User: How can a nanobody grip a surface that mixes acidic side chains, tyrosine rings and exposed backbone? The target is a STAS domain-containing protein from Sulfurimonas sp.

Target sequence: MLKIQRDYNDEYIVYKCMGSMNVNDLEKFESMIQEDIAKTYAFIFSFRYLHNIDADAVKFLHEVYVLGVNNACEMIISGLNMQVAIMIEVFRTDKLYTVKKNLIDAKEMLDSGYDEALYYS

Starting nanobody: QVQLQESGGGLVQTGGSLRLSCKASGRTSNIFFMAWSRQAPGKQREFVASIRWSSGRAYYSGSVKGRFTVSRDNAKETVYLQMNDLKPEDSAVYYCAAKVEEPEGGIPVIKLYWGRGTQVTVSS

The two are predicted to dock like this:
């Protein structure tokens, strides 16, 4: 069973995904994403406590990436264990998402950004 | 309604540079976010870079970080993508996008606009 906690800030949304993700969880997951996608610049999916993912759920993550790009969102995954990472690599979903080791690194990437002052004329 | 027009695409050799521009016109006062995406033939559209309009803070995909730079010019309502050290895998149509807060029936909503794209071709 998948449990999701959402943490917001002004610029991105963190989905802490816990437990197992399979075909039975996808409708709720999609519904949550559709609620949030217009309101944010980026999604971080934290999989630190995600123990298992099946093939249908990995294919769904590809569809989520497409949805994010079509809404001009940055799409980030963090905290992959070995079993989940293997599944994501088999389906090449890791070639789409930005992958970070942990949630701290993912947040730091988005929080640090680049200083625009270098490009003012 | 906002209209986006990309320019600056072309043919360039590997290792070369290009600068793309995206000019916004129309009701541009409430643009708060702009982004670049790209799509090569037969491939999925992918995120390239984005910029927050208010702060100028930028984000980059891993495939372009360190090589590409996004910036903006508020007076010209234009976002730029400076592309350095170009590689054949950077060949694609590059699309500009904007997120705009607009009134709809007196209620503010977020609208997403896309440009028509500009072709970048990197030869080996």
């Amino acid at each position: 069973m998948l449990k999701i906690q959402r943490d917001y800030n002004d610029e991105y949304i963190v989905y802490k995904c816990m437990g197992s993700m399979n075909v039975n969880d996808l409708e709720k997951f999609e519904s949550m994403i559709q609620e949030d996608i217009a309101k944010t610049y980026a999604f971080i999916f934290s999989f630190r406590y995600l123990h298992n993912i099946d093939a249908d759920a990995v294919k769904f993550l590809h569809e989520v990436y497409v949805l994010g790009v079509n809404n001009a969102c940055e799409m980030i995954i963090s905290g992959l264990n070995m079993q989940v990472a293997i599944m994501i690599e088999v389906f090449r979903t890791d070639k789409l998402y930005t992958v970070k080791k942990n949630l701290i690194d993912a947040k730091e990437m988005l929080d640090s950004g680049y200083d625009e002052a270098l490009y003012y004329s | 309604q906002v209209q986006l027009q990309e320019s600056g695409g072309g043919l360039v050799q590997t290792g070369g540079s290009l600068r793309l521009s995206c000019k916004a016109s129309g009701r541009t006062s409430n643009i708060f976010f702009m982004a670049w995406s790209r799509q090569a033939p037969g491939k999925q559209r992918e995120f390239v870079a984005s910029i927050r309009w208010s702060s100028g803070r930028a984000y980059y995909s891993g495939s372009v970080k360190g090589r590409f730079t996004v910036s903006r010019d508020n007076a010209k309502e234009t976002v730029y993508l400076q592309m350095n050290d170009l590689k054949p895998e950077d060949s694609a149509v590059y699309y500009c996008a904007a997120k705009v807060e607009e009134p709809e029936g007196g209620i503010p909503v977020i609208k997403l606009y896309w440009g028509r794209g500009t072709q970048v071709t990197v030869s080996s």

Model: It has to pay for the water it displaces, with suitable partners for polar groups and a close fit against nonpolar ones. All structures and outcomes here come from computer prediction, not laboratory measurement. Numbering is sequential along each chain, not an antibody scheme. Every swap is in the nanobody and is judged against the reference, the best design so far.

User: Phe32 in CDR1 rests against the target's Tyr41. What about Phe32 to Lys?

Model: This is predicted to strengthen binding and becomes the reference. Lys32 only grazes Tyr41, while the nanobody's Lys99 now leans on that ring. A flexible, charged side chain may suit this spot better than a second ring.

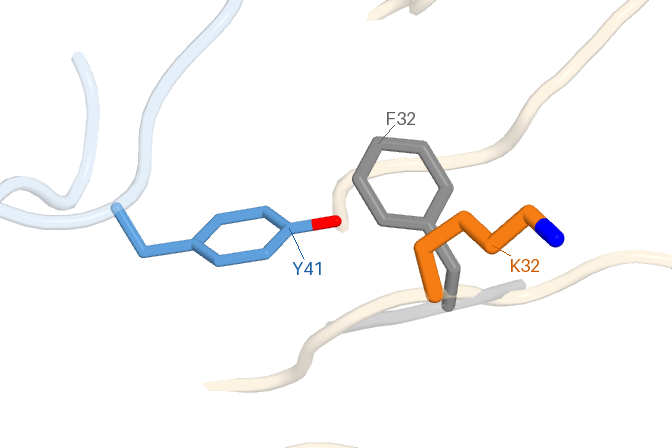
Phe32 to Lys beside the target's Tyr41, with the old side chain gray, the new one orange and target residues blue. Only one of the repeated predictions is pictured each time, with dashes for its possible hydrogen bonds; a bond that most other predictions lack is treated as absent in the text.

User: Take Ile51 to Met in CDR2, with Lys99 to Arg and Leu112 to Val in CDR3. On the target, Ile51 brushes Glu116, Lys99 meets Tyr41 and hydrogen-bonds to the Thr40 and Asn71 backbone, and Leu112 touches Asn71.

Model: The design ranks worse. Met51 reaches the target's Ala117, and Arg99 and Val112 keep the old contacts. However, the nanobody's Arg72 loses its salt bridge to the target's Glu116, and other framework contacts go. That may be the cost, but no single swap can be blamed.

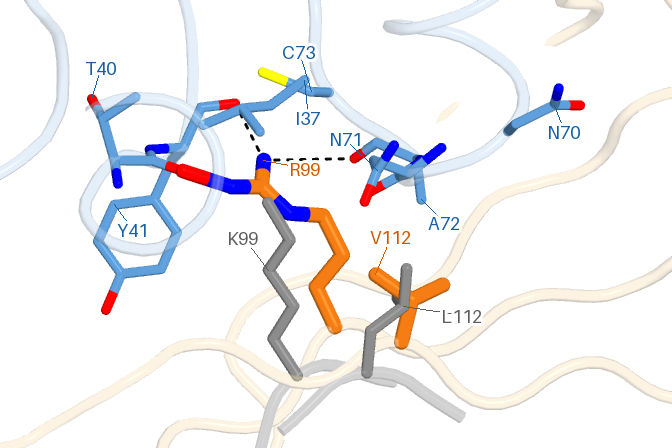
Lys99 to Arg and Leu112 to Val near the target's Thr40, Tyr41 and Asn71.

User: What about only Leu112 to Asn, at that contact with the target's Asn71?

Model: It is expected to hurt. The prediction no longer places the nanobody reliably, so there are no new contacts to explain why.

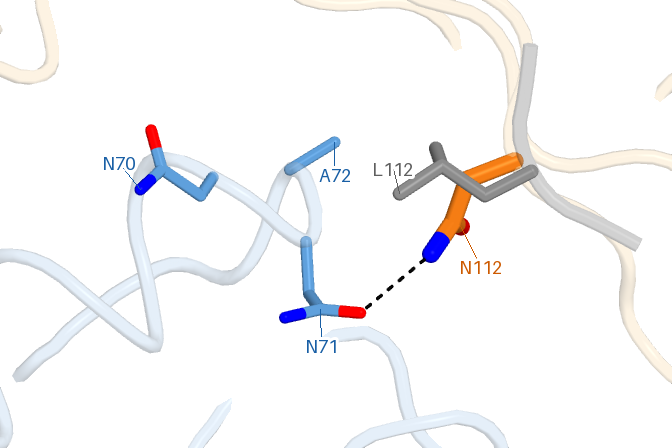
Leu112 to Asn by the target's Asn70, Asn71 and Ala72.

User: Consider Phe33 to Asp in CDR1, with Arg52 to Lys and Ala58 to Pro in CDR2. On the target, Phe33 touches Tyr41 and Ala72, Arg52 meets Tyr41 and salt-bridges Glu11, and Ala58 bonds backbone to backbone with Tyr114.

Model: Predicted binding weakens sharply, with no dependable binding mode. Aspartate might repel nearby target glutamates, and proline lacks a backbone NH to donate, but the effects cannot be separated.

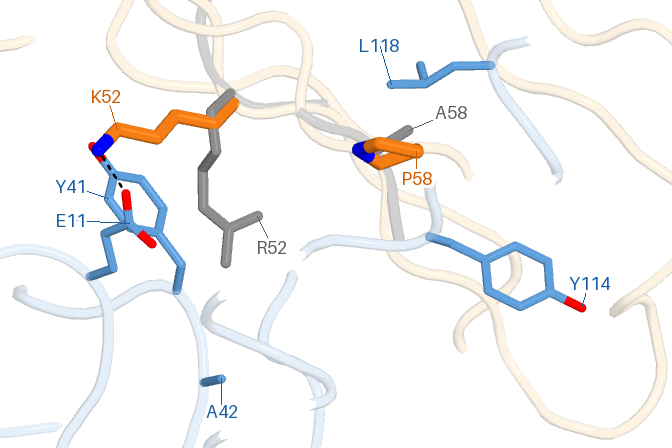
Arg52 to Lys and Ala58 to Pro near the target's Glu11, Tyr41 and Tyr114.

User: And Leu112 to Phe, next to the target's Asn71?

Model: It ranks far worse, and the docking is uncertain. The ring may be too bulky for this spot.

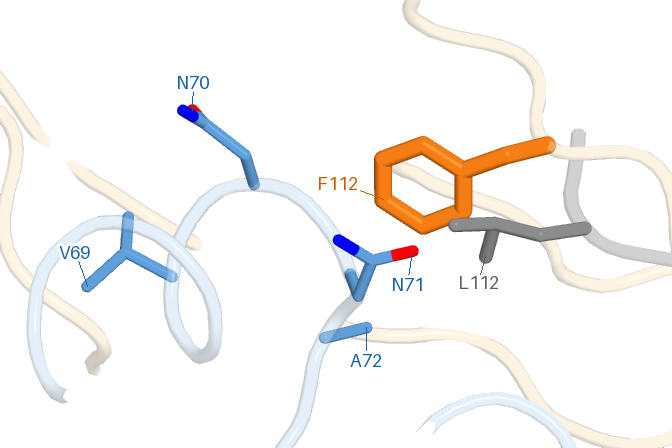
Leu112 to Phe beside the target's Val69, Asn70 and Asn71.

User: Suppose Leu112 to Phe comes with Lys99 to Glu and, in CDR2, Gly56 to Asn. Gly56 pairs its backbone with the target's Glu116, and the other two have the contacts already described.

Model: This is expected to hurt badly, again without a trustworthy complex. Glutamate cannot donate lysine's hydrogen bonds to backbone carbonyls, but Phe112 alone already does great predicted harm, so the other swaps are hard to judge.

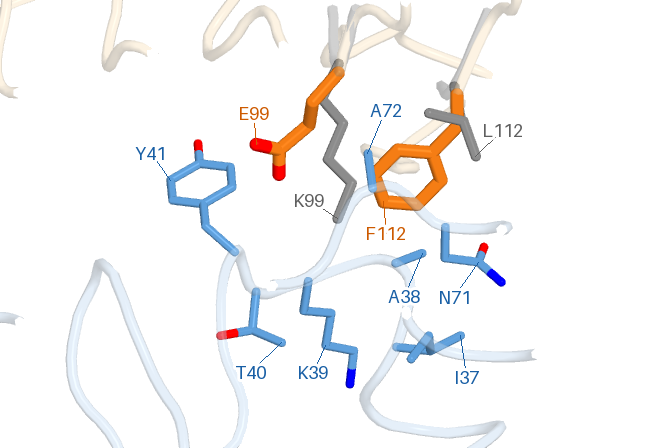
Lys99 to Glu and Leu112 to Phe, laid onto the reference's pose, near the target's Thr40, Tyr41 and Asn71.

User: Ile110 in CDR3 just brushes the target's Ala38. What does Ile110 to Phe do?

Model: Predicted binding is essentially unchanged, so the reference stands. Phe110 lies along the target loop from Ala38 to Tyr41 and makes a backbone hydrogen bond with Ala38. Losing the nanobody's Arg72 salt bridge and its Lys99 contact with Tyr41 may offset that gain.

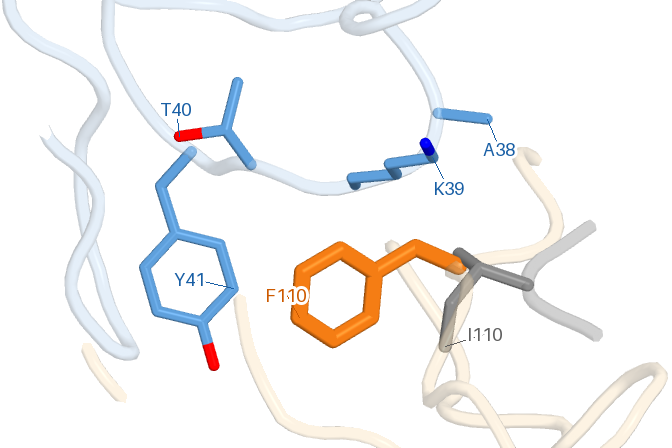
Ile110 to Phe along the target's Ala38, Lys39, Thr40 and Tyr41.

User: Tyr59 in CDR2 touches the target's Leu110 and Gly113, hydrogen-bonding to the Leu110 backbone. How does Tyr59 to Ala fare?

Model: It ranks about level and is not kept. Ala59 makes only faint contact with the target's Glu74 and Leu110, and the nanobody's Ala58 and Lys65 let go of the target's Tyr114. The contacts do not explain why this costs so little.

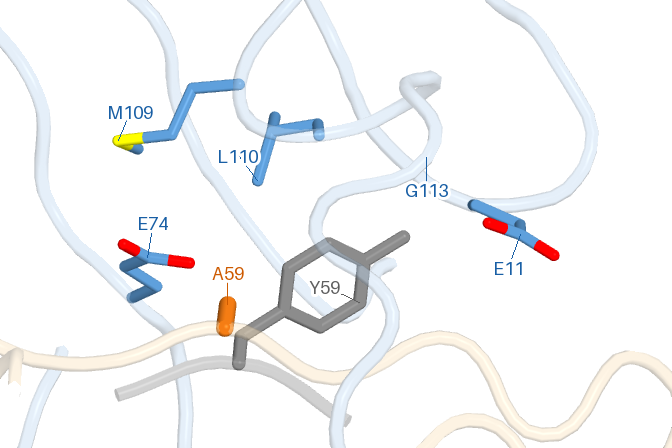
Tyr59 to Ala near the target's Glu74, Leu110 and Gly113.

User: What about Phe33 to Arg, with Arg57 to Lys and Ala58 to Val in CDR2? On the target, Phe33 meets Tyr41 and Ala72, Arg57 touches Gly113, and Ala58 pairs with the Tyr114 backbone.

Model: Together they are expected to help, and all three enter the reference. Arg33 salt-bridges the target's Glu11 and Glu74 while still touching Tyr41. Lys57 lies against the target's Ser112, and Val58 keeps the backbone bond while adding contact with Glu116. Charge pairing or closer packing could contribute, but credit belongs to the set.

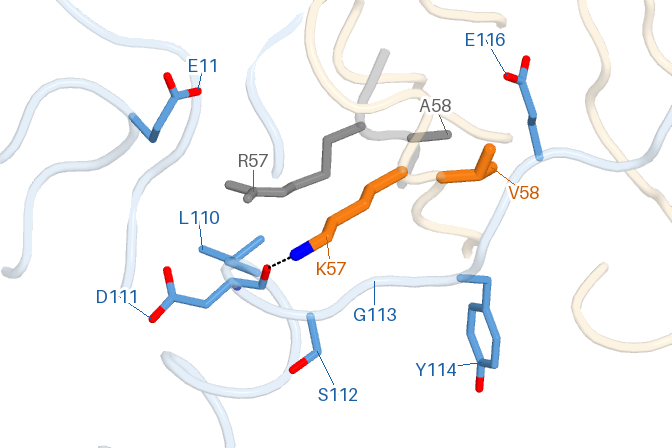
Arg57 to Lys and Ala58 to Val by the target's Ser112, Gly113, Tyr114 and Glu116.

User: Ile110 now sits against the target's Lys39, Thr40 and Tyr41. How does Ile110 to Phe do here?

Model: It is predicted to weaken binding greatly. Phe110 keeps those contacts and bonds to the target's Ala38 backbone, but the nanobody's Arg33 loses its salt bridge to Glu11. Perhaps the ring and the long arginine compete for room around the target's Tyr41.

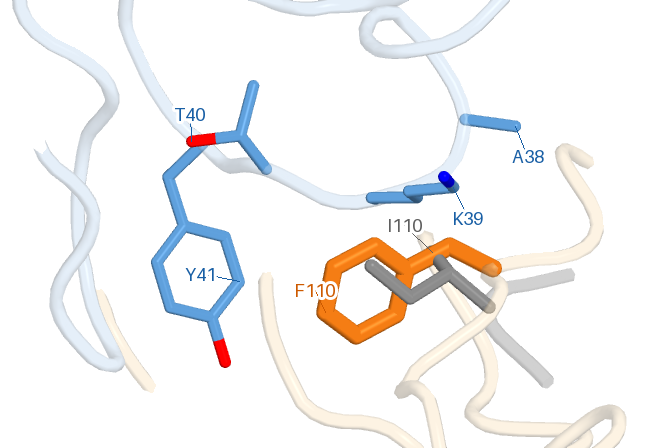
Ile110 to Phe with the target's Ala38, Lys39, Thr40 and Tyr41.

User: And Ile110 to Tyr, against the same loop?

Model: That ranks worse, though less severely. Tyr110 touches the target's Ala38, Lys39 and Tyr41. The nanobody's Arg33 again loses Glu11, bonding to the target's Tyr41 backbone, which fits the idea that a ring here disturbs it.

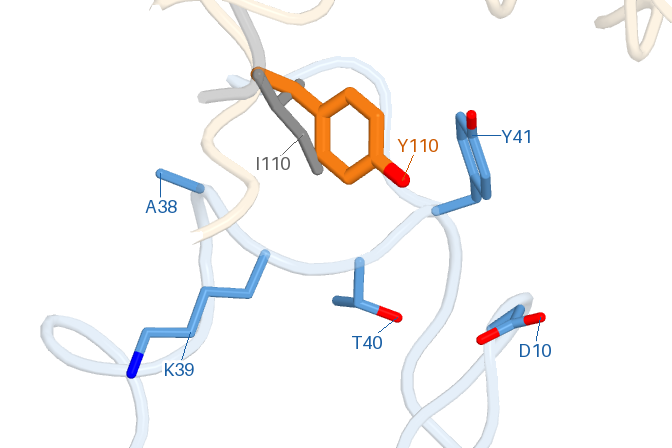
Ile110 to Tyr near the target's Ala38, Lys39 and Tyr41.

User: Arg33 bridges the target's Glu11 and Glu74 and touches Tyr41. What follows from Arg33 to Ser?

Model: Predicted binding strengthens greatly, making this the reference. Ser33 keeps the Tyr41 contact without either salt bridge, and the nanobody's Arg52 returns to that ring. A small residue probably relieves crowding, and salt bridges at 33 appear dispensable.

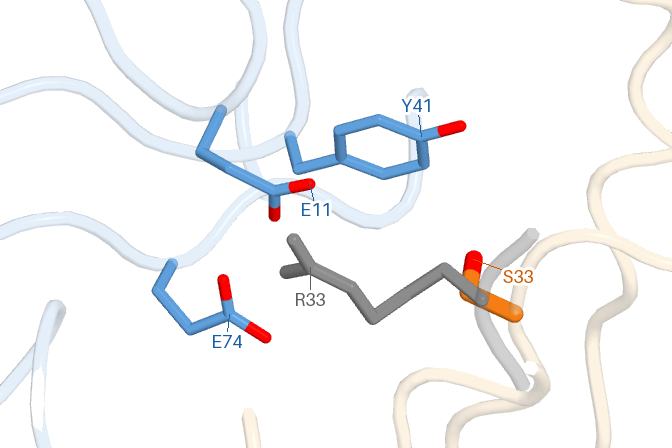
Arg33 to Ser among the target's Glu11, Tyr41 and Glu74.

User: With Ser33 in place, Ile110 only skims the target's Tyr41. What about Ile110 to Phe now?

Model: This time it ranks better and is carried forward. Phe110 covers the target's Ala38 through Tyr41 and bonds to the Ala38 backbone, much as before. The same swap has been neutral, harmful and helpful in the predictions, plausibly because the ring pays off only when residue 33 is small.

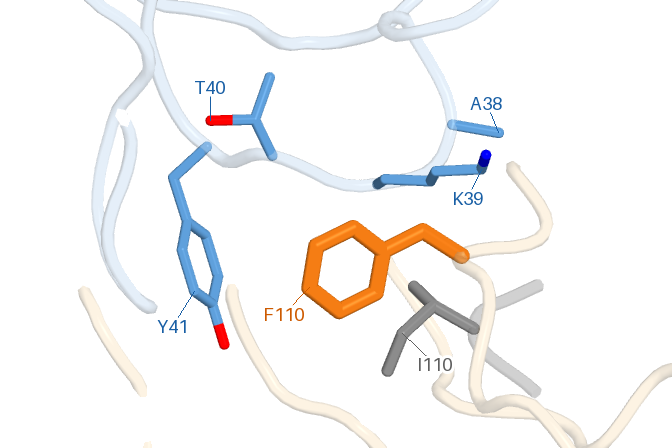
Ile110 to Phe against the target's loop from Ala38 to Tyr41.

User: Leu112 still touches the target's Asn71. How does Leu112 to Asn fare in this design?

Model: It makes little predicted difference, so leucine stays. Asn112 hydrogen-bonds to the side chain and backbone of the target's Asn71, while the nanobody's Lys99 loses a bond to the target's Ala72 backbone. These may cancel. Given the earlier result, tolerance for asparagine seems to depend on the rest of the interface.

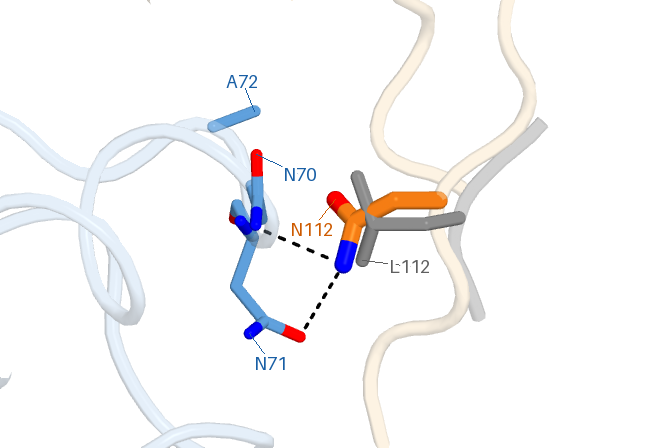
Leu112 to Asn beside the target's Asn70, Asn71 and Ala72.

User: Lys32 now rests on the target's Tyr41. What does Lys32 to Phe, the original residue, do?

Model: It is expected to hurt a great deal. Phe32 touches Tyr41 and hydrogen-bonds to it through its own backbone, but the nanobody's Lys99 loses both that ring and the target's Ala72 backbone. As in the first design, lysine at 32 seems to let Lys99 settle against the target.

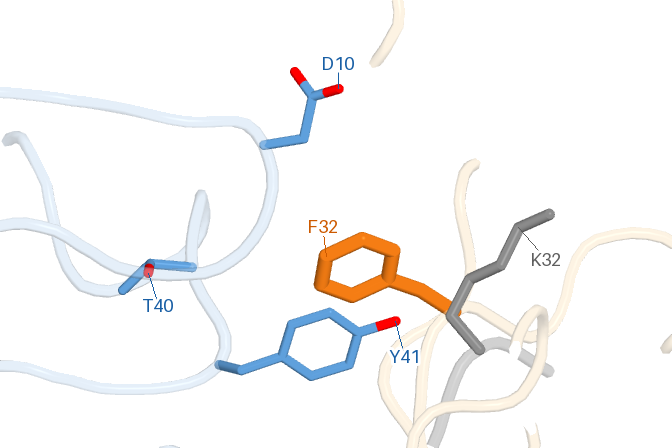
Lys32 to Phe near the target's Asp10, Thr40 and Tyr41.

User: Arg52 salt-bridges the target's Glu11 and Glu74 and lies against Tyr41. What about Arg52 to Pro?

Model: The design ranks far worse and is set aside. Pro52 retains only the Tyr41 contact. The nanobody's Ser55 and Tyr59 pick up hydrogen bonds to Glu11, but its Ser50 loses one to Glu74. Neutral donors probably cannot replace the positive charge, and proline may also distort CDR2.

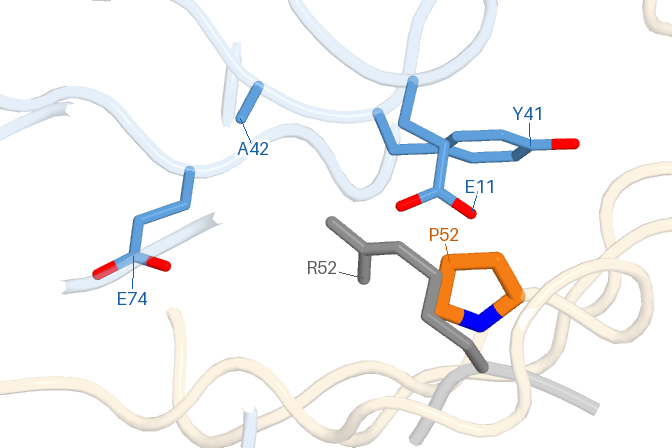
Arg52 to Pro among the target's Glu11, Tyr41 and Glu74.

User: Which design is best overall?

Model: It is the one carrying Phe32 to Lys, Phe33 to Ser, Arg57 to Lys, Ala58 to Val and Ile110 to Phe. It ranks far better than the start, and its interface is confidently predicted.

Final nanobody: QVQLQESGGGLVQTGGSLRLSCKASGRTSNIKSMAWSRQAPGKQREFVASIRWSSGKVYYSGSVKGRFTVSRDNAKETVYLQMNDLKPEDSAVYYCAAKVEEPEGGIPVFKLYWGRGTQVTVSS

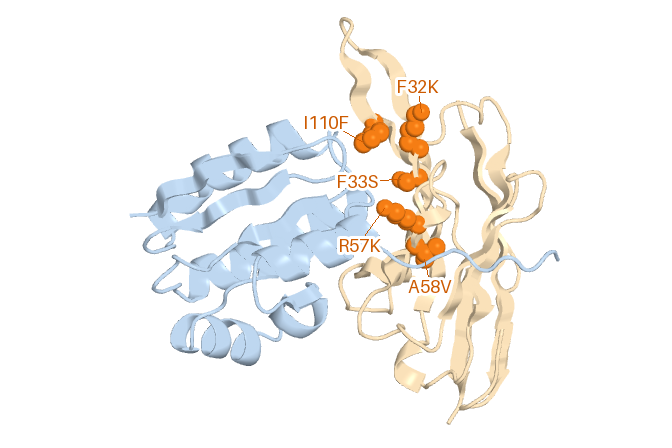
The whole final complex, with the target pale blue, the nanobody pale orange and side chains that differ from the start as orange spheres.

User: So what does this target want from a binder?

Model: The predictions favor an uncrowded fit around the target's Tyr41. That means lysine at nanobody position 32, a small serine at 33 and, given that serine, phenylalanine at 110. They also favor keeping Arg52 as the positive partner for the target's Glu11 and Glu74, and Lys99 as a donor to its loop backbone. At 112, mid-sized leucine is the dependable choice.

The nanobody's Gly56, Val58 and Val70 pair backbone to backbone with the target's Glu116, Tyr114 and Ala117, while framework residues 44 to 47 and Trp114 meet the target helix around Tyr65 to Asn70. These look worth preserving, though none is tested alone. The ring at nanobody position 59 seems less essential.

The predictions disfavor phenylalanine at nanobody positions 32 and 112, proline at 52, and a ring at 110 alongside Arg33. Acids at 33 or 99 and proline at 58 are suspect, but appear only in combined swaps. Above all, extra contacts are expected to help only when neighboring residues can keep their useful ones.